Student: A phenylalanine on a strand of the bacterial DNA-binding protein HU-beta faces our minibinder, with other aromatic rings nearby. What suits such a site?

The target sequence is MNKAELINAIAAESGLSKADSKKALEAFVSSVTNALKGGDKVSLVGFGTFAVSERAERTGINPSTKQAITIPAKKVAKFKAGAELSEAVE

The starting binder is SLERELRRKANEIMEYIREGKAKKAVDVFSELIEDLPFEHVIIMALILYFLVKMKKRGASEKELNKMLSAFESEFEKALKEVKKAMQ

Predicted structure:
């Protein structure tokens, strides 16, 4: 279901048990998320780079009240695939 | 709508993977994730990585479809959070 196929793939590739693969996945997600929230880039050889950029403040409309609102600037995820990931299919 | 656009991009990614067009899939993914929560983005990126590797090594359609279903499932969770935040 949701993450089960990913955990199975990690286990198959690493030789780890499914339980250890789940722990590794959870730690990976938590660590990268925390790094990005702190403004860091996370570069993983053979995979790619996670980074953050800031989306500028803008004006929107509250759909419930129909009133203009200020939509604050927010940090958004960026991902740039490494060459091995991008070149696989040309 | 935002929801319709996000679904279109997710579908494009999955179709590009089926076609073996990893670079195009990654380009669309990079656009899609700007609107998604970080936790889901990371999981989807990892799934995308395995999808590309599976396609490269000639994984069966059945194996590929299981992992594509995992990508879609994680996208739907992310979309649900996006829709909830808009309320």
């Amino acid at each position: 279901m949701n993450k089960a196929e990913l955990i199975n793939a990690i286990a198959a590739e690493s030789g780890l048990s499914k339980a250890d693969s789940k722990k590794a996945l959870e730690a990976f997600v938590s660590s990268v998320t925390n790094a990005l929230k702190g403004g860091d880039k996370v570069s993983l050889v053979g995979f790619g780079t996670f980074a953050v950029s800031e989306r500028a403040e803008r004006t929107g409309i509250n759909p419930s009240t129909k009133q203009a609102i200020t939509i604050p600037a927010k940090k958004v995820a960026k991902f740039k695939a490494g060459a091995e990931l991008s070149e696989a299919v040309e | 709508s935002l929801e319709r656009e996000l679904r279109r991009k997710a579908n494009e990614i999955m179709e590009y993977i089926r076609e073996g067009k990893a670079k195009k899939a990654v380009d669309v993914f990079s656009e899609l994730i700007e609107d998604l929560p970080f936790e889901h983005v990371i999981i989807m990126a990892l799934i995308l990585y395995f999808l590309v590797k599976m396609k490269k090594r000639g994984a069966s359609e059945k194996e590929l479809n299981k992992m594509l279903s995992a990508f879609e499932s994680e996208f739907e969770k992310a979309l649900k959070e996006v829709k909830k935040a808009m309320q």

Tutor: That is target F50, which forms a hydrophobic surface with F28, F47 and F79. Binder helix 3 lies across it, with helices 2 and 4 adding contacts. All structures and binding effects here are computed, not measured.

Student: What does E34Q+F38L do, in binder helices 2 and 3?

Tutor: Predicted binding stays about the same. Q34 loses the salt bridge to target K78, while L38 keeps target L36 and adds T33 but no longer reaches the strands. The contacts don't explain why this costs so little. The starting design remains the running best.

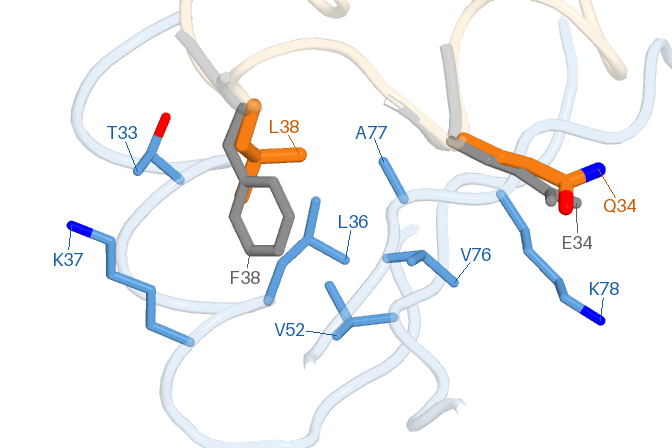
E34Q+F38L, with old side chains gray, new ones orange, and target residues including L36, K37 and K78 blue. Throughout, dashed lines are the polar contacts of just the one model drawn; only those that persist from model to model count as bonds in the text.

Student: And F50I, in binder helix 3?

Tutor: It is predicted to weaken binding, so it is dropped. The binder's ring rests against target L6, A9, I10 and E13. Isoleucine may be too small to cover that patch, though the variant cannot be placed reliably.

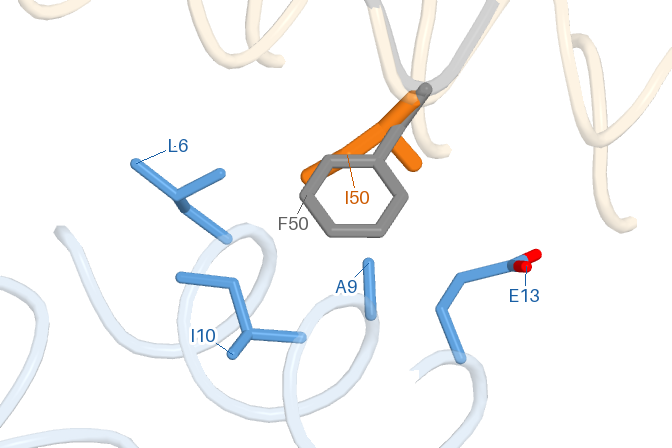
Binder F50I beside target L6, A9, I10 and E13.

Student: What about D35E+A45R, in helices 2 and 3?

Tutor: The pair is predicted to weaken binding greatly and is discarded. D35 pairs with target R55, and A45 sits against target F47 and F50. The variant's position is uncertain. Burying a long, charged arginine among rings seems the likelier problem, but neither swap is tested alone.

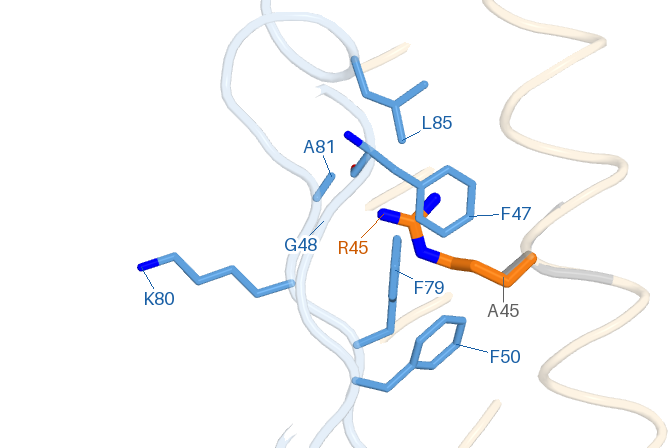
A45R laid onto the earlier design's pose, near target F47, F50 and F79.

Student: How does V52I fare, in binder helix 3?

Tutor: Modelled binding is essentially unchanged, so valine stays. Either branched side chain meets target L85. Binder E34 and D35 lose their links to target R55, with no evident net cost.

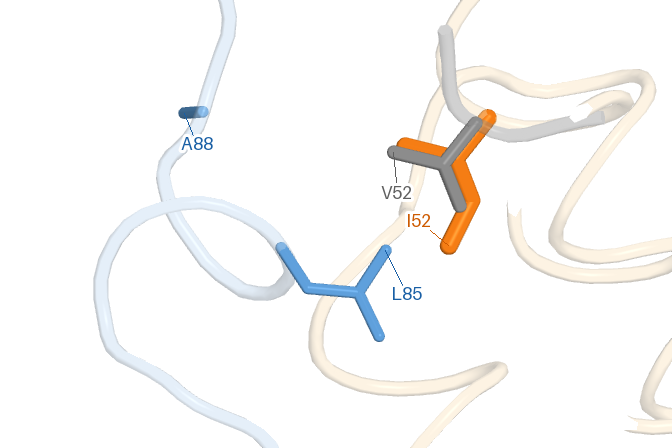
Binder V52I with target L85 and A88.

Student: And I42V, in the same helix?

Tutor: This swap is predicted to strengthen binding and gives a new running best. Valine keeps target F28, V29 and V32 while releasing T33, and binder V41 now reaches target A77. Trimming a carbon may let the helix settle more comfortably.

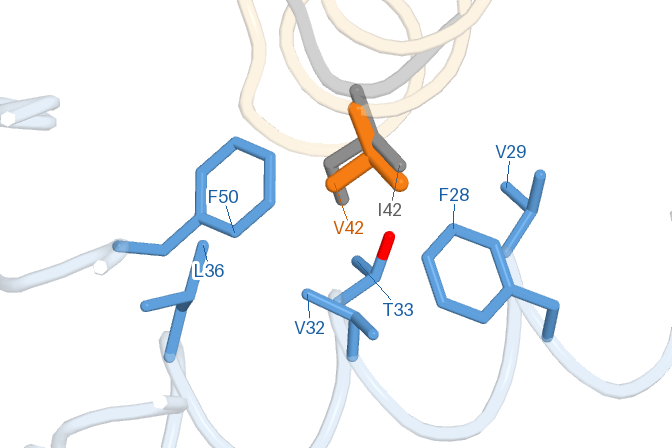
I42V among target F28, V29, V32 and T33.

Student: What comes of S30N+A70Q, in helices 2 and 4?

Tutor: Together they are predicted to strengthen binding, and both carry forward. N30 preserves serine's hydrogen bond to the backbone of target F79. Where alanine has no lasting contact, Q70 lies against target K3 and E5, and hydrogen bonds to the backbone of N2, A4 and E5. An amide suits such exposed backbone, but binder Y49 also gains a hydrogen bond to target E84, and the credit cannot be divided.

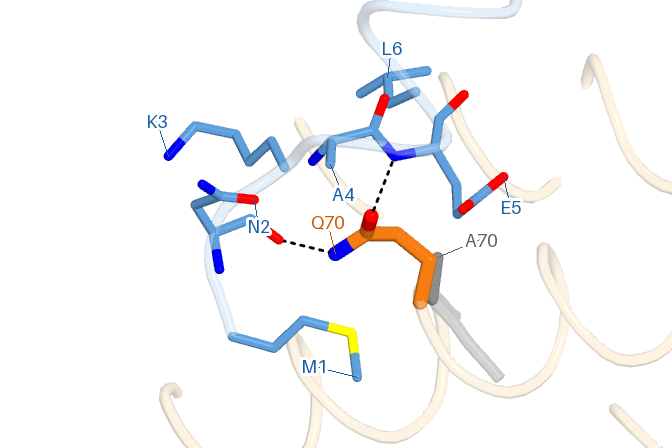
A70Q beside target N2, K3, A4 and E5.

Student: What does K53N do, in helix 3?

Tutor: It is predicted to weaken binding sharply, so lysine stays. K53 only grazes target E13 and E84 here, and asparagine finds no stable partner. Binder Y49 loses target E84 and binder F38 loses target K37, so the harm may be indirect. Position 53's own contacts hardly explain its size.

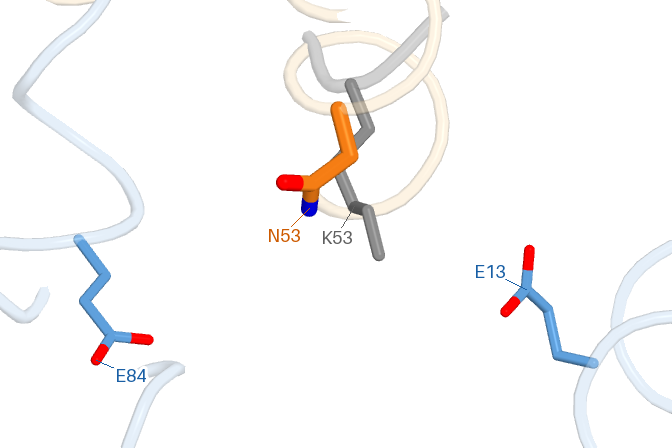
K53N with target E13 and E84.

Student: And L46Y, midway along that helix?

Tutor: Binding is predicted to weaken greatly, and leucine is retained. It nestles against target L6, F28 and F47. The variant has no dependable placement, but a bigger ring with a polar hydroxyl probably fits poorly in that oily space.

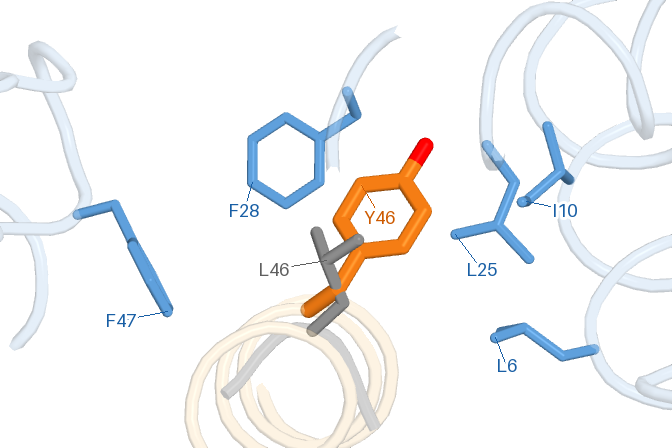
L46Y among target L6, F28 and F47.

Student: How about F38Y, near the start of helix 3?

Tutor: It is predicted to strengthen binding and joins the running best. The ring keeps target L36, K37, V52 and A77 but leaves V76, while binder A45 gains target F79. This spot may accommodate a hydroxyl more readily, though no new hydrogen bond explains the gain.

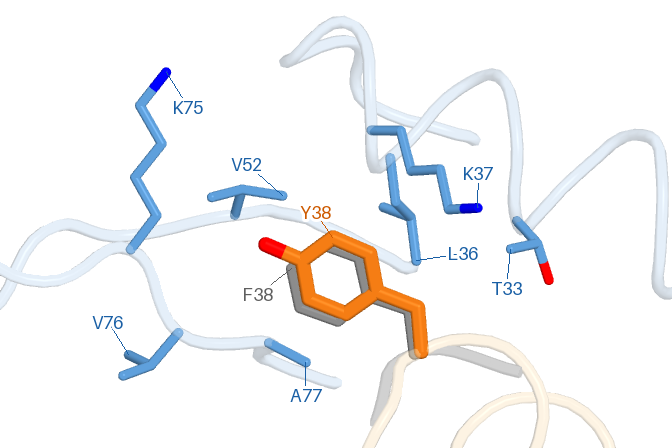
F38Y beside target L36, K37, V52 and A77.

Student: What about K77E, in helix 4?

Tutor: The charge reversal is predicted to strengthen binding, so it is kept. Lysine merely brushes target N2, whereas glutamate rests on target M1. Removing positive charge near target K3 might help, although no salt bridge appears in this variant.

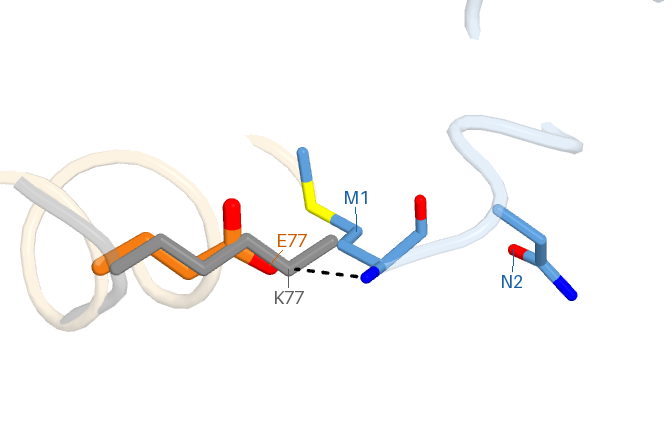
K77E with target M1 and N2.

Student: And V42W, back in helix 3?

Tutor: That is predicted to weaken binding severely, and the running best stands. Valine fits among target F28, V29, V32 and F50. Tryptophan presumably overfills the space, though there is no trustworthy model of its contacts.

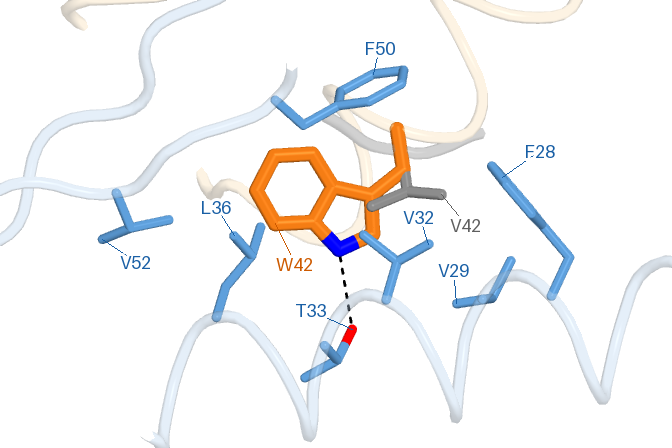
V42W among target F28, V29, V32 and F50.

Student: What happens with K23R+K56E, in helices 2 and 3?

Tutor: Predicted binding hardly moves, and neither is adopted. Either residue at 23 only skims target S86. E56 gives up lysine's hydrogen bond to the backbone of target E84, while binder Q70 regains one to target N2, perhaps compensating.

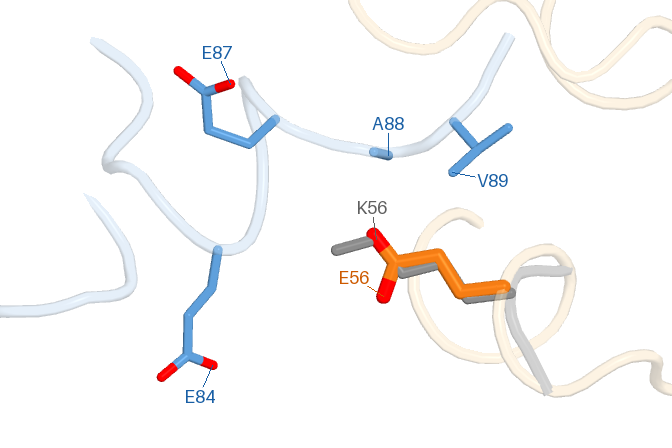
K56E near target E84, E87 and V89.

Student: And V26F, in helix 2?

Tutor: It is predicted to strengthen binding and enters the running best. Valine reaches only target A81, while phenylalanine spans F79, A81 and L85, apparently filling spare hydrophobic room. Binder G20 and K23 also gain backbone hydrogen bonds with target V89 and S86, respectively.

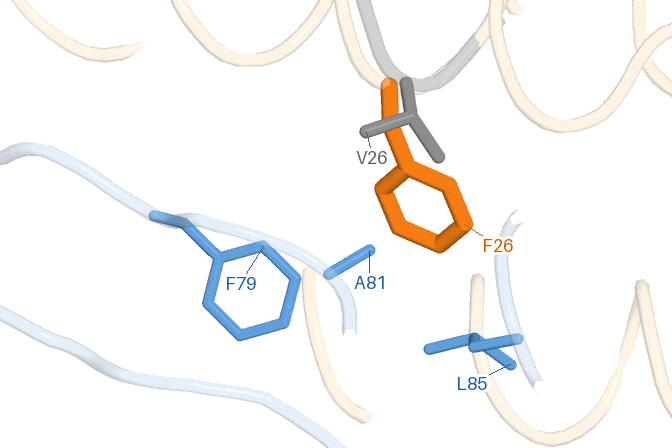
V26F with target F79, A81 and L85.

Student: What does E34K do, further along that helix?

Tutor: Expected binding is much the same, so glutamate stays. Lysine forfeits the salt bridges to target R55 and K78 but still leans on V76. Those charge pairs seem to add little, perhaps because water competes for them.

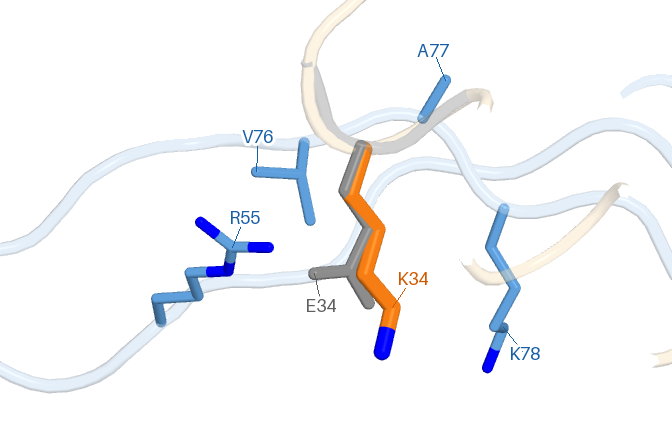
E34K beside target R55, V76 and K78.

Student: How does K56R+E77I fare, in helices 3 and 4?

Tutor: It leaves predicted binding about level and is set aside. R56 keeps lysine's contacts with target E84 and V89 and adds L85, while I77 loses the salt bridge that E77 by now makes with target K3. The effects may cancel, or both may be small.

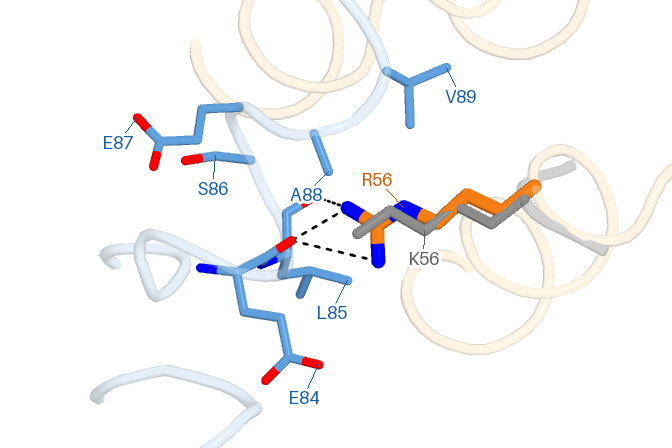
K56R near target E84, L85 and V89.

Student: And V42M, in helix 3?

Tutor: Methionine is predicted to weaken binding greatly, so valine remains. It keeps target V29, V32 and F50 but trades F28 for T33, and binder Y38 loses target K37. Isoleucine, tryptophan and methionine all trail valine, which suggests limited room.

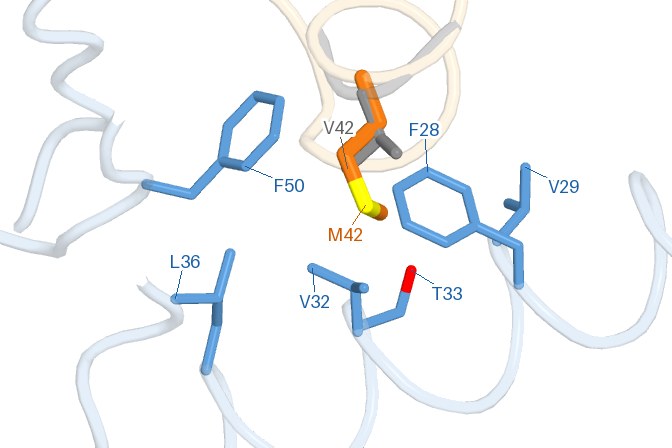
V42M among target F28, V32, T33 and F50.

Student: What about V52L+Q70A, in binder helices 3 and 4?

Tutor: There is little predicted change in binding, and neither swap is kept. L52 still meets target L85, while A70 loses the hydrogen bonds to the backbone of target N2, A4 and E5. Those bonds may matter less than they appear to, unless leucine offsets their loss.

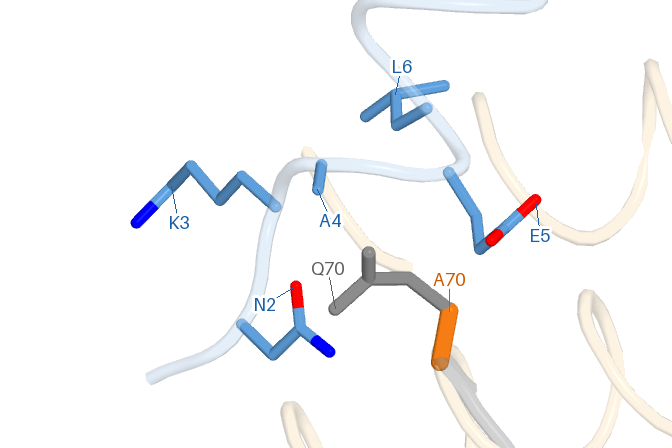
Q70A beside target N2, A4 and E5.

Student: Which design is best overall?

Tutor: The one carrying V26F+S30N+F38Y+I42V+A70Q+K77E, which is predicted to bind far more strongly than the start.

Its sequence is SLERELRRKANEIMEYIREGKAKKAFDVFNELIEDLPYEHVVIMALILYFLVKMKKRGASEKELNKMLSQFESEFEEALKEVKKAMQ

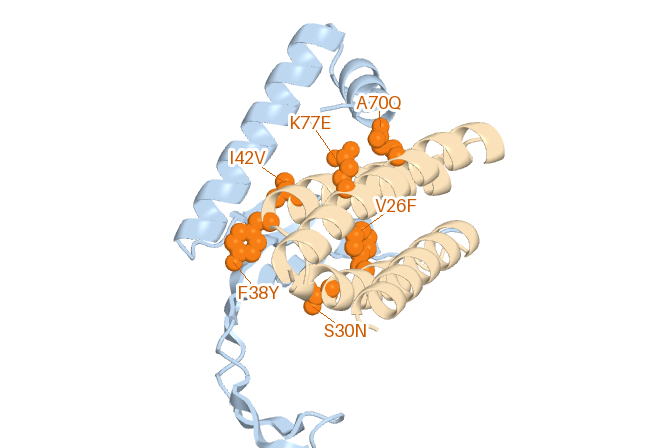
The final complex, with the target pale blue, the binder pale orange, and side chains that differ from the start as orange spheres.

Student: So what does this target want from a binder?

Tutor: The predictions favor a hydrophobic face with carefully matched sizes. On binder helix 3, that means compact valine at 42, small alanine at 45 and leucine at 46, set against the target's aromatic cluster. Rings are favored around that centre: phenylalanine at binder 26 for target F79, A81 and L85, tyrosine at binder 38 for target L36 and the neighbouring strands, and phenylalanine at binder 50 for the target's first helix.

Among polar binder positions, they favor keeping K53, which pairs with target E13 in the final design, along with N30 and Q70 as a pair, and glutamate over lysine at 77. Binder positions 34 and 52 look tolerant, as do 23 and 56, though those two change only in paired swaps. The predictions argue against anything larger than valine at 42, tyrosine at 46, isoleucine at 50, asparagine at 53 and, probably, a bulky charged side chain at 45.